Design review of a minibinder against a thioesterase-like protein

The target is a fluoroacetyl-CoA-specific thioesterase-like domain-containing protein from Burkholderiaceae.

Target sequence: MLDFSFLIPKESALTIQPGLRARATHRVDTISLADQWGGEAHALASPIMIIFIEQTCMQATDHLLGADLMTVGYNFEIKHLAPTPPDWEVTVDAELISVEGRMMTYKVSVRDAAGVVGEGIHTRCAVGRDSFHERLAERRDRAPVAQ

Starting binder sequence: SELAELERQKDVLSGQLQDLARRLGDPAAQAIVDAMIAFAANKSMTLAQRRGYVSNLKTIRDEYRERLAQ

Here is the predicted structure of the unmutated complex.
Amino acid sequence: MLDFSFLIPKESALTIQPGLRARATHRVDTISLADQWGGEAHALASPIMIIFIEQTCMQATDHLLGADLMTVGYNFEIKHLAPTPPDWEVTVDAELISVEGRMMTYKVSVRDAAGVVGEGIHTRCAVGRDSFHERLAERRDRAPVAQ
Amino acid sequence: SELAELERQKDVLSGQLQDLARRLGDPAAQAIVDAMIAFAANKSMTLAQRRGYVSNLKTIRDEYRERLAQ
């Protein structure tokens, strides 16, 4: 269970609560095109748009976490509604809309010069850095010897 | 050999892109560059595909240098 009272900086009145926002703008450059990632479209790749979304959500909240905590991606419910051409820009808006335990849910939208090109919900989980890496190591050590 | 030279160019350009992405201060750019390098390392490529990949890396480097100059 995530109790958000432990996420409040001691020297700050700031809390992680709904209404926190971030905005980021990205140019659709060559590395961002679907034909660089196994697709054929000469337009913004869906997995790249997902990276933009994830980073913008982190920008909205992660600076308010204590040094021992980080967020990890939990869920993406994102529609990629329109293709964005090379050399255009996309703007991602993220808003924290709910906090339940350690789960933070963000409303996201992605727009280019022609309108909305992506929208949906992203959920991130606040976890302890050391605890996460310890669990990861345990998982690796339990791997079957042969399959 | 041409293969050896392409591999050398790929390694140099990859390092340059990681440095440029870091200097841009753009966590998305850093994540994307690292993902591309990993994605390419897991692919079997013909000589022609390697030429194309190196060419794409040069294009991306030029794009990032332009962003830094702004």

All structures and all effects of sequence changes described here are computed predictions, not measurements.

The A28H mutant is predicted to be a much weaker binder than the starting sequence. Binder A28, in the second helix, rests against target F52, and with histidine there the binder has no reliable placement on the target. The likely reason is that an imidazole ring needs far more room than the methyl group it replaces.

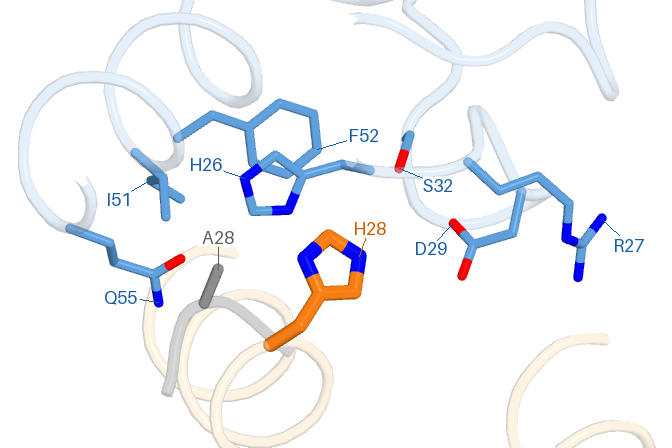
The A28H swap near target H26, I51, F52 and Q55, with the old side chain in gray, the new one in orange and target residues in blue. Dashes in these pictures mark polar contacts in a single prediction; a bond that most other predictions lack is treated as absent in the text.

The predicted effect of A31I+F39L on binding is favorable. Both swaps lie in the second helix. Binder A31 only grazes target I51, whereas isoleucine packs against both I51 and Q55. Binder L39 keeps the contact that phenylalanine makes with target W37, and binder I32 now reaches that tryptophan too. Fuller nonpolar packing is a plausible explanation, though neither swap is tested alone. This mutant becomes the parent sequence.

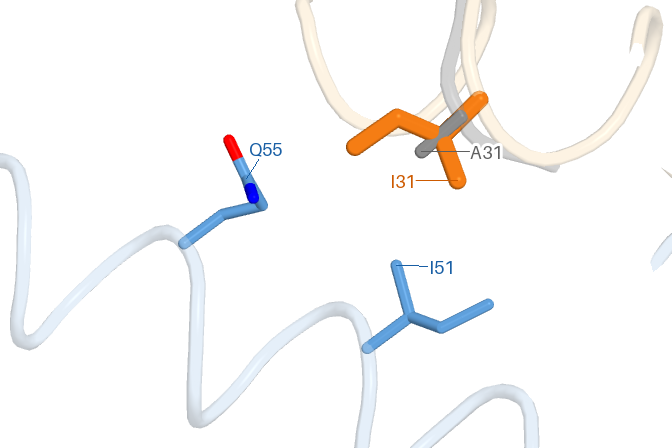
The A31I swap with target I51 and Q55.

For this binder, A28S+I60V is expected to hinder binding severely. Serine still touches target F52, and valine at position 60, in the third helix, still meets target T30 and I31, so the contacts do not explain the loss. A hydroxyl beside an aromatic ring or a shorter nonpolar side chain could each carry a cost, but the pair does not separate them.

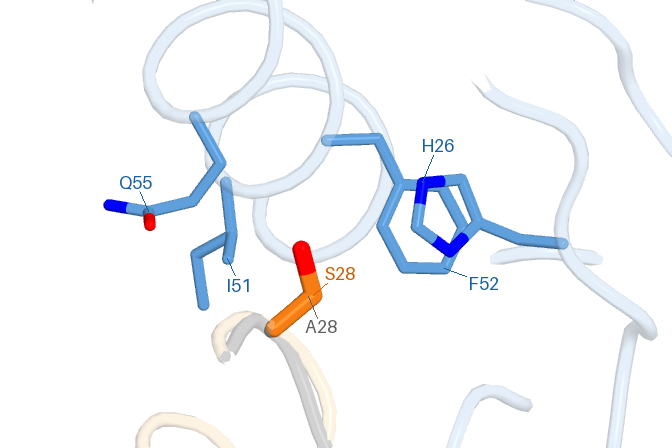
The A28S swap with target H26, I51, F52 and Q55.

According to the prediction, T59K+I60Y binds far worse than the parent sequence. In the parent, binder T59 lies against target T30, and binder I60 covers target T30 and I31. The mutant has no dependable binding pose. Two neighboring side chains grow at once and one gains a charge, which may be more than this interface can accommodate.

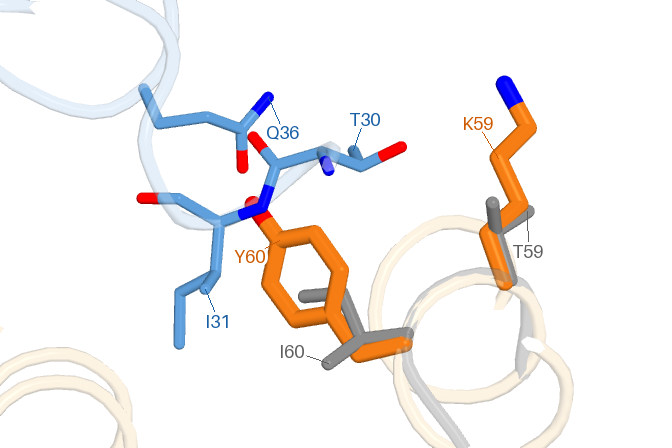
The T59K+I60Y mutant laid onto the earlier design's pose, with target T30, I31 and Q36.

P27E+I31H underperforms the parent sequence by a wide margin in the prediction. Binder position 27 only skims target Q55, whether it holds proline or glutamate. The visible change is at binder position 31, where histidine gives up isoleucine's packing on target I51 and hardly reaches Q55. Binder I32 also loses target F52. This suggests that a polar ring serves the nonpolar patch poorly, although removing the proline may contribute.

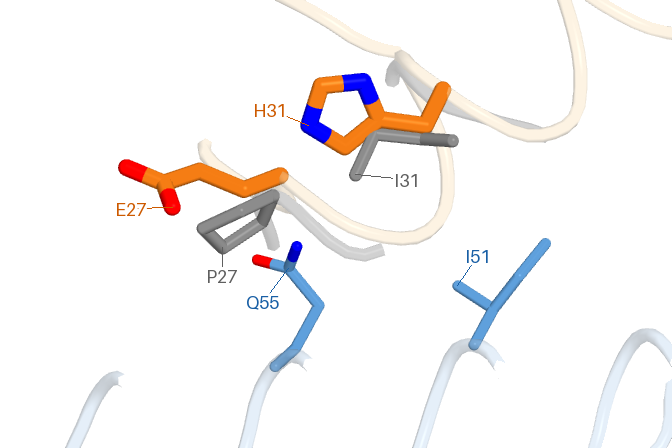
The P27E+I31H swaps with target I51 and Q55.

The N56V+Q70N mutant is predicted to be about as strong a binder as the parent sequence. Binder N56, in the third helix, forms a hydrogen bond with target Q36, and valine replaces that bond with simple packing on the same residue. Position 70, at the binder's tail, has no lasting target contact in either form. The hydrogen bond therefore seems replaceable here. Neither swap is carried forward.

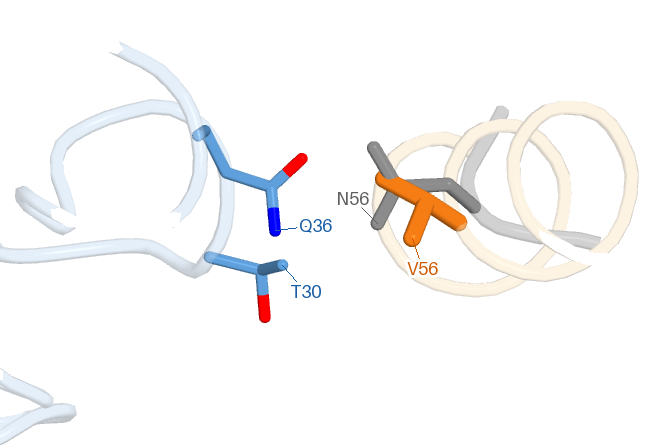
The N56V swap with target T30 and Q36.

The computed effect of I60Y alone is strongly detrimental to binding. Isoleucine's packing on target T30 and I31 gives way to a complex with no trustworthy pose, so the tyrosine is enough to cause a large loss without T59K. One inference is that the ring cannot settle among the neighbors it has in this parent sequence.

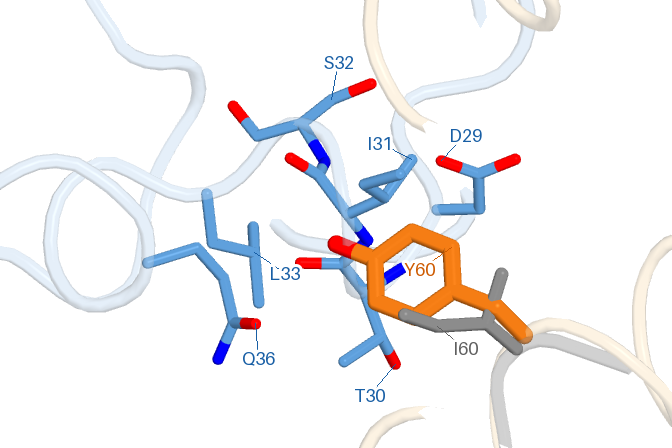
The I60Y mutant laid onto the earlier design's pose, with target D29, T30, I31 and Q36.

I60D is predicted to hinder binding. Aspartate keeps contact with target I31 and forms a hydrogen bond to its backbone, but no longer packs on target T30. Nearby, binder N56 packs against target Q36, and binder Y64 gains target D29 and I31. These additions do not compensate, perhaps because a carboxylate gives up water to sit where a nonpolar side chain was.

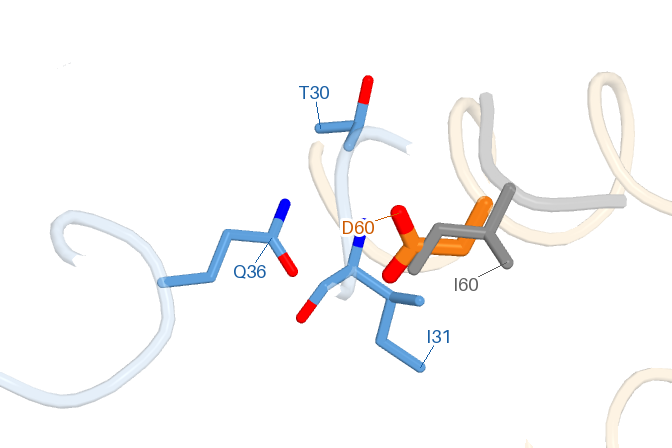
The I60D swap with target T30, I31 and Q36.

According to the prediction, the M36K mutant binds better than the parent sequence. Binder M36, in the second helix, packs against target I31 and W37. Lysine keeps the first contact, loses the second and adds a hydrogen bond to target Q36. Its chemistry appears to suit this mixed surface, with a hydrocarbon stem for the isoleucine and an amino tip for the glutamine. Farther away, binder D26 gains a hydrogen bond to target H26, and binder R67 meets target R27. The parent sequence now carries A31I+M36K+F39L.

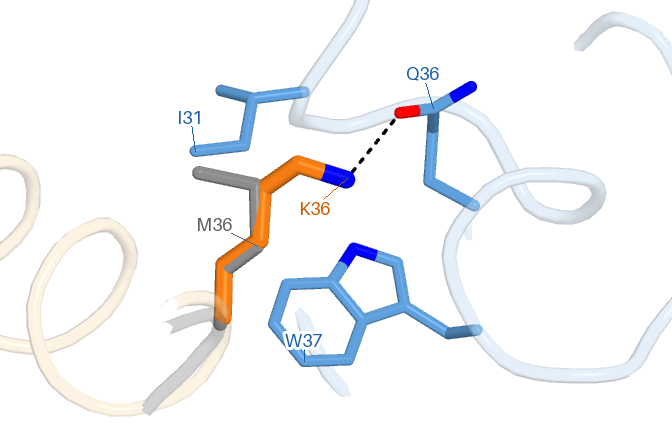
The M36K swap with target I31, Q36 and W37.

E63R falls far short of the parent sequence in predicted binding. Binder E63, in the third helix, sits close to the acidic target residues D29 and D87, so a positive charge might look attractive. However, the glutamate also packs on target T30 and forms hydrogen bonds with both its side chain and its backbone. Arginine makes only glancing contact with T30, and binder T59 and I60 lose that residue too. The hydrogen bonds seem to be worth more than relief from charge repulsion.

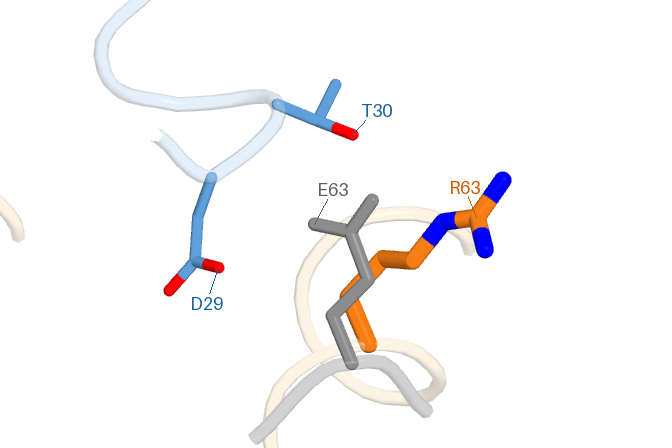
The E63R swap with target D29 and T30.

The A35F mutant is a much weaker predicted binder than the parent sequence. Binder A35, in the second helix, lies against target W37. Phenylalanine keeps that contact and adds target I51, while distant binder R67 loses target R27. The ring may prop the binder away from its preferred position, which would explain why extra contact brings no benefit.

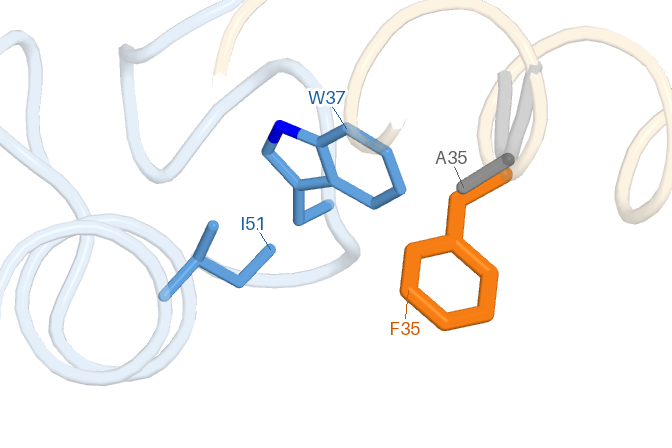
The A35F swap with target W37 and I51.

The predicted effect of N56Q on binding is detrimental. Glutamine is one carbon longer than asparagine, yet it scarcely touches target Q36 and the hydrogen bond is gone. Binder K36 gains a bond to the backbone of target Q36, but binder D26 loses target H26 and binder R67 loses target R27. Since the earlier mutant with valine tolerates losing asparagine's bond, a poor fit of the longer side chain is the likelier cause.

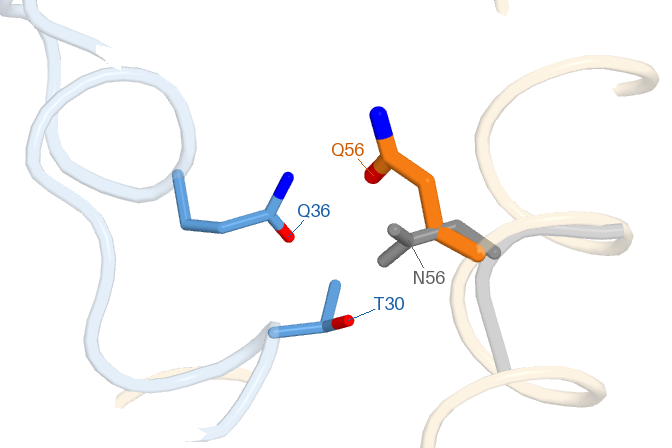
The N56Q swap with target T30 and Q36.

D26P is expected to hinder binding greatly. Binder D26 lies in the loop leading into the second helix and forms a hydrogen bond with target H26, while proline makes no consistent target contact. Earlier parents manage without that bond, so its loss may be only part of the cost. A rigid proline directly before binder P27 could also distort the loop.

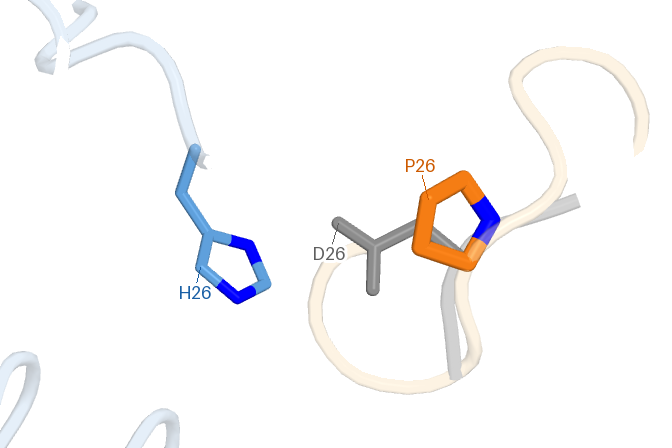
The D26P swap with target H26.

According to the prediction, A35L binds worse than the parent sequence. Leucine rests on target W37 as alanine does and gains no new partner, while binder R67 again loses target R27. The penalty is milder than with phenylalanine, consistent with a tight space where the cost rises with side-chain size.

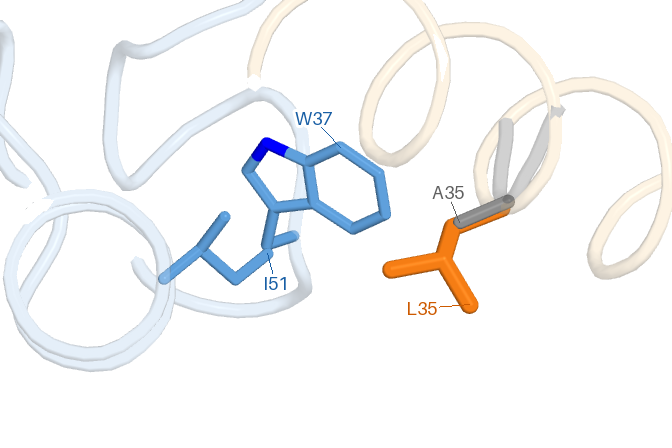
The A35L swap with target W37 and I51.

I60Y, made on the parent sequence that carries M36K, outperforms that parent in the prediction. Tyrosine retains isoleucine's contacts with target T30 and I31, and adds both packing and a hydrogen bond with target Q36. Binder K36 moves its hydrogen bond to the backbone of Q36, binder Y64 gains target D29, and binder I32 loses target W37. The only difference from the earlier I60Y mutant is lysine in place of methionine at binder position 36, so the value of the tyrosine depends on that residue. Lysine may leave room for the ring or offer its hydroxyl a more polar setting. I60Y joins the parent sequence.

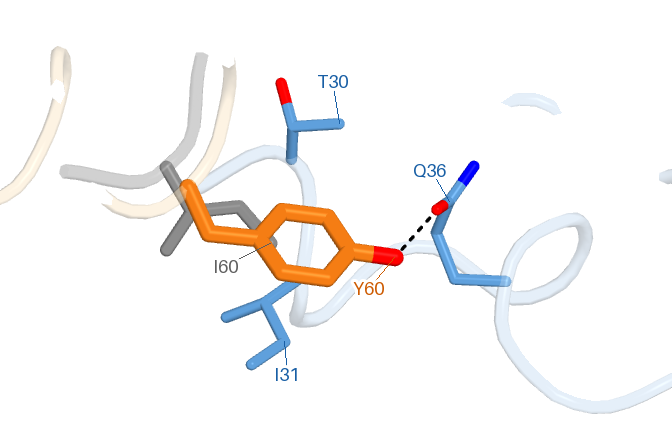
The I60Y swap with target T30, I31 and Q36.

P27W+E63Q trails the parent sequence badly in predicted binding. In the parent, binder P27 only brushes target Q55, while binder E63 holds target T30 through hydrogen bonds and packing. The mutant finds no reliable pose. Losing the carboxylate would fit the E63R result, but a bulky tryptophan at the start of the second helix could be just as responsible.

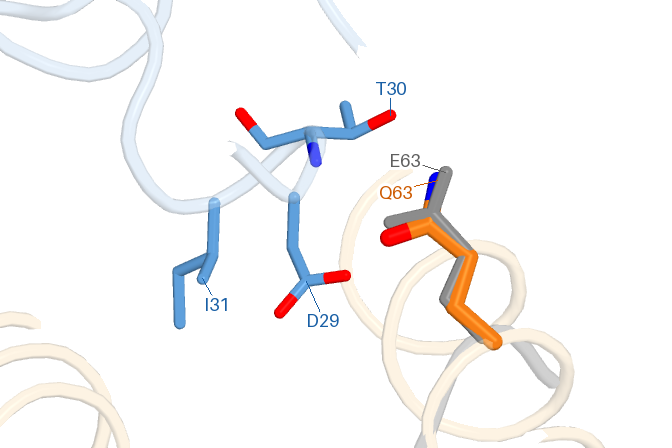
The E63Q swap laid onto the earlier design's pose, with target D29, T30 and I31.

The best design overall carries A31I+M36K+F39L+I60Y. It is predicted to bind far better than the starting sequence, with a confidently modelled interface.

Final binder sequence: SELAELERQKDVLSGQLQDLARRLGDPAAQIIVDAKIALAANKSMTLAQRRGYVSNLKTYRDEYRERLAQ

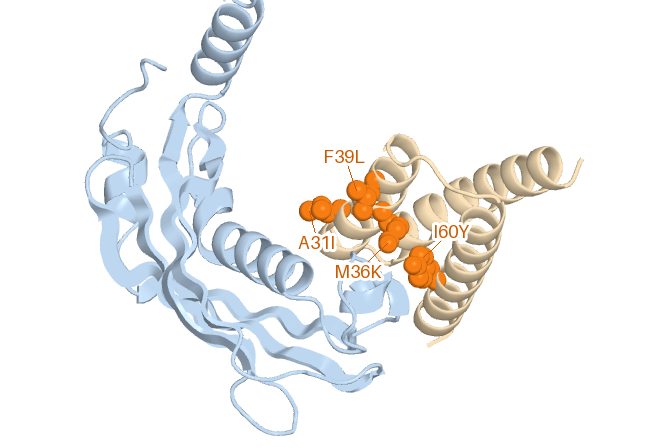
The whole final complex, with the target in pale blue, the binder in pale orange and side chains that differ from the start as orange spheres.

The predictions favor a binder whose second helix covers the target's nonpolar residues I31, W37, I48, I51 and F52 with side chains of well-matched size. Alanine suits binder position 28, against target F52, and position 35, against target W37. Isoleucines at binder positions 31 and 32 and leucine at 39 supply the larger nonpolar contacts, with the support for 31 and 39 coming from a joint swap.

Around target D29, T30 and Q36, the predictions favor packing combined with hydrogen bonds. Binder K36 and Y60 both engage target Q36, and the tyrosine helps only once the lysine is present. Binder E63 anchors target T30 despite the nearby acids, with binder T59 and Y64 packing alongside and binder R67 forming a salt bridge to target D29. Aspartate at binder position 26 is also worth keeping. The swaps to avoid on the binder are bulkier residues at 28 or 35, proline at 26, glutamine at 56, aspartate at 60 and arginine at 63.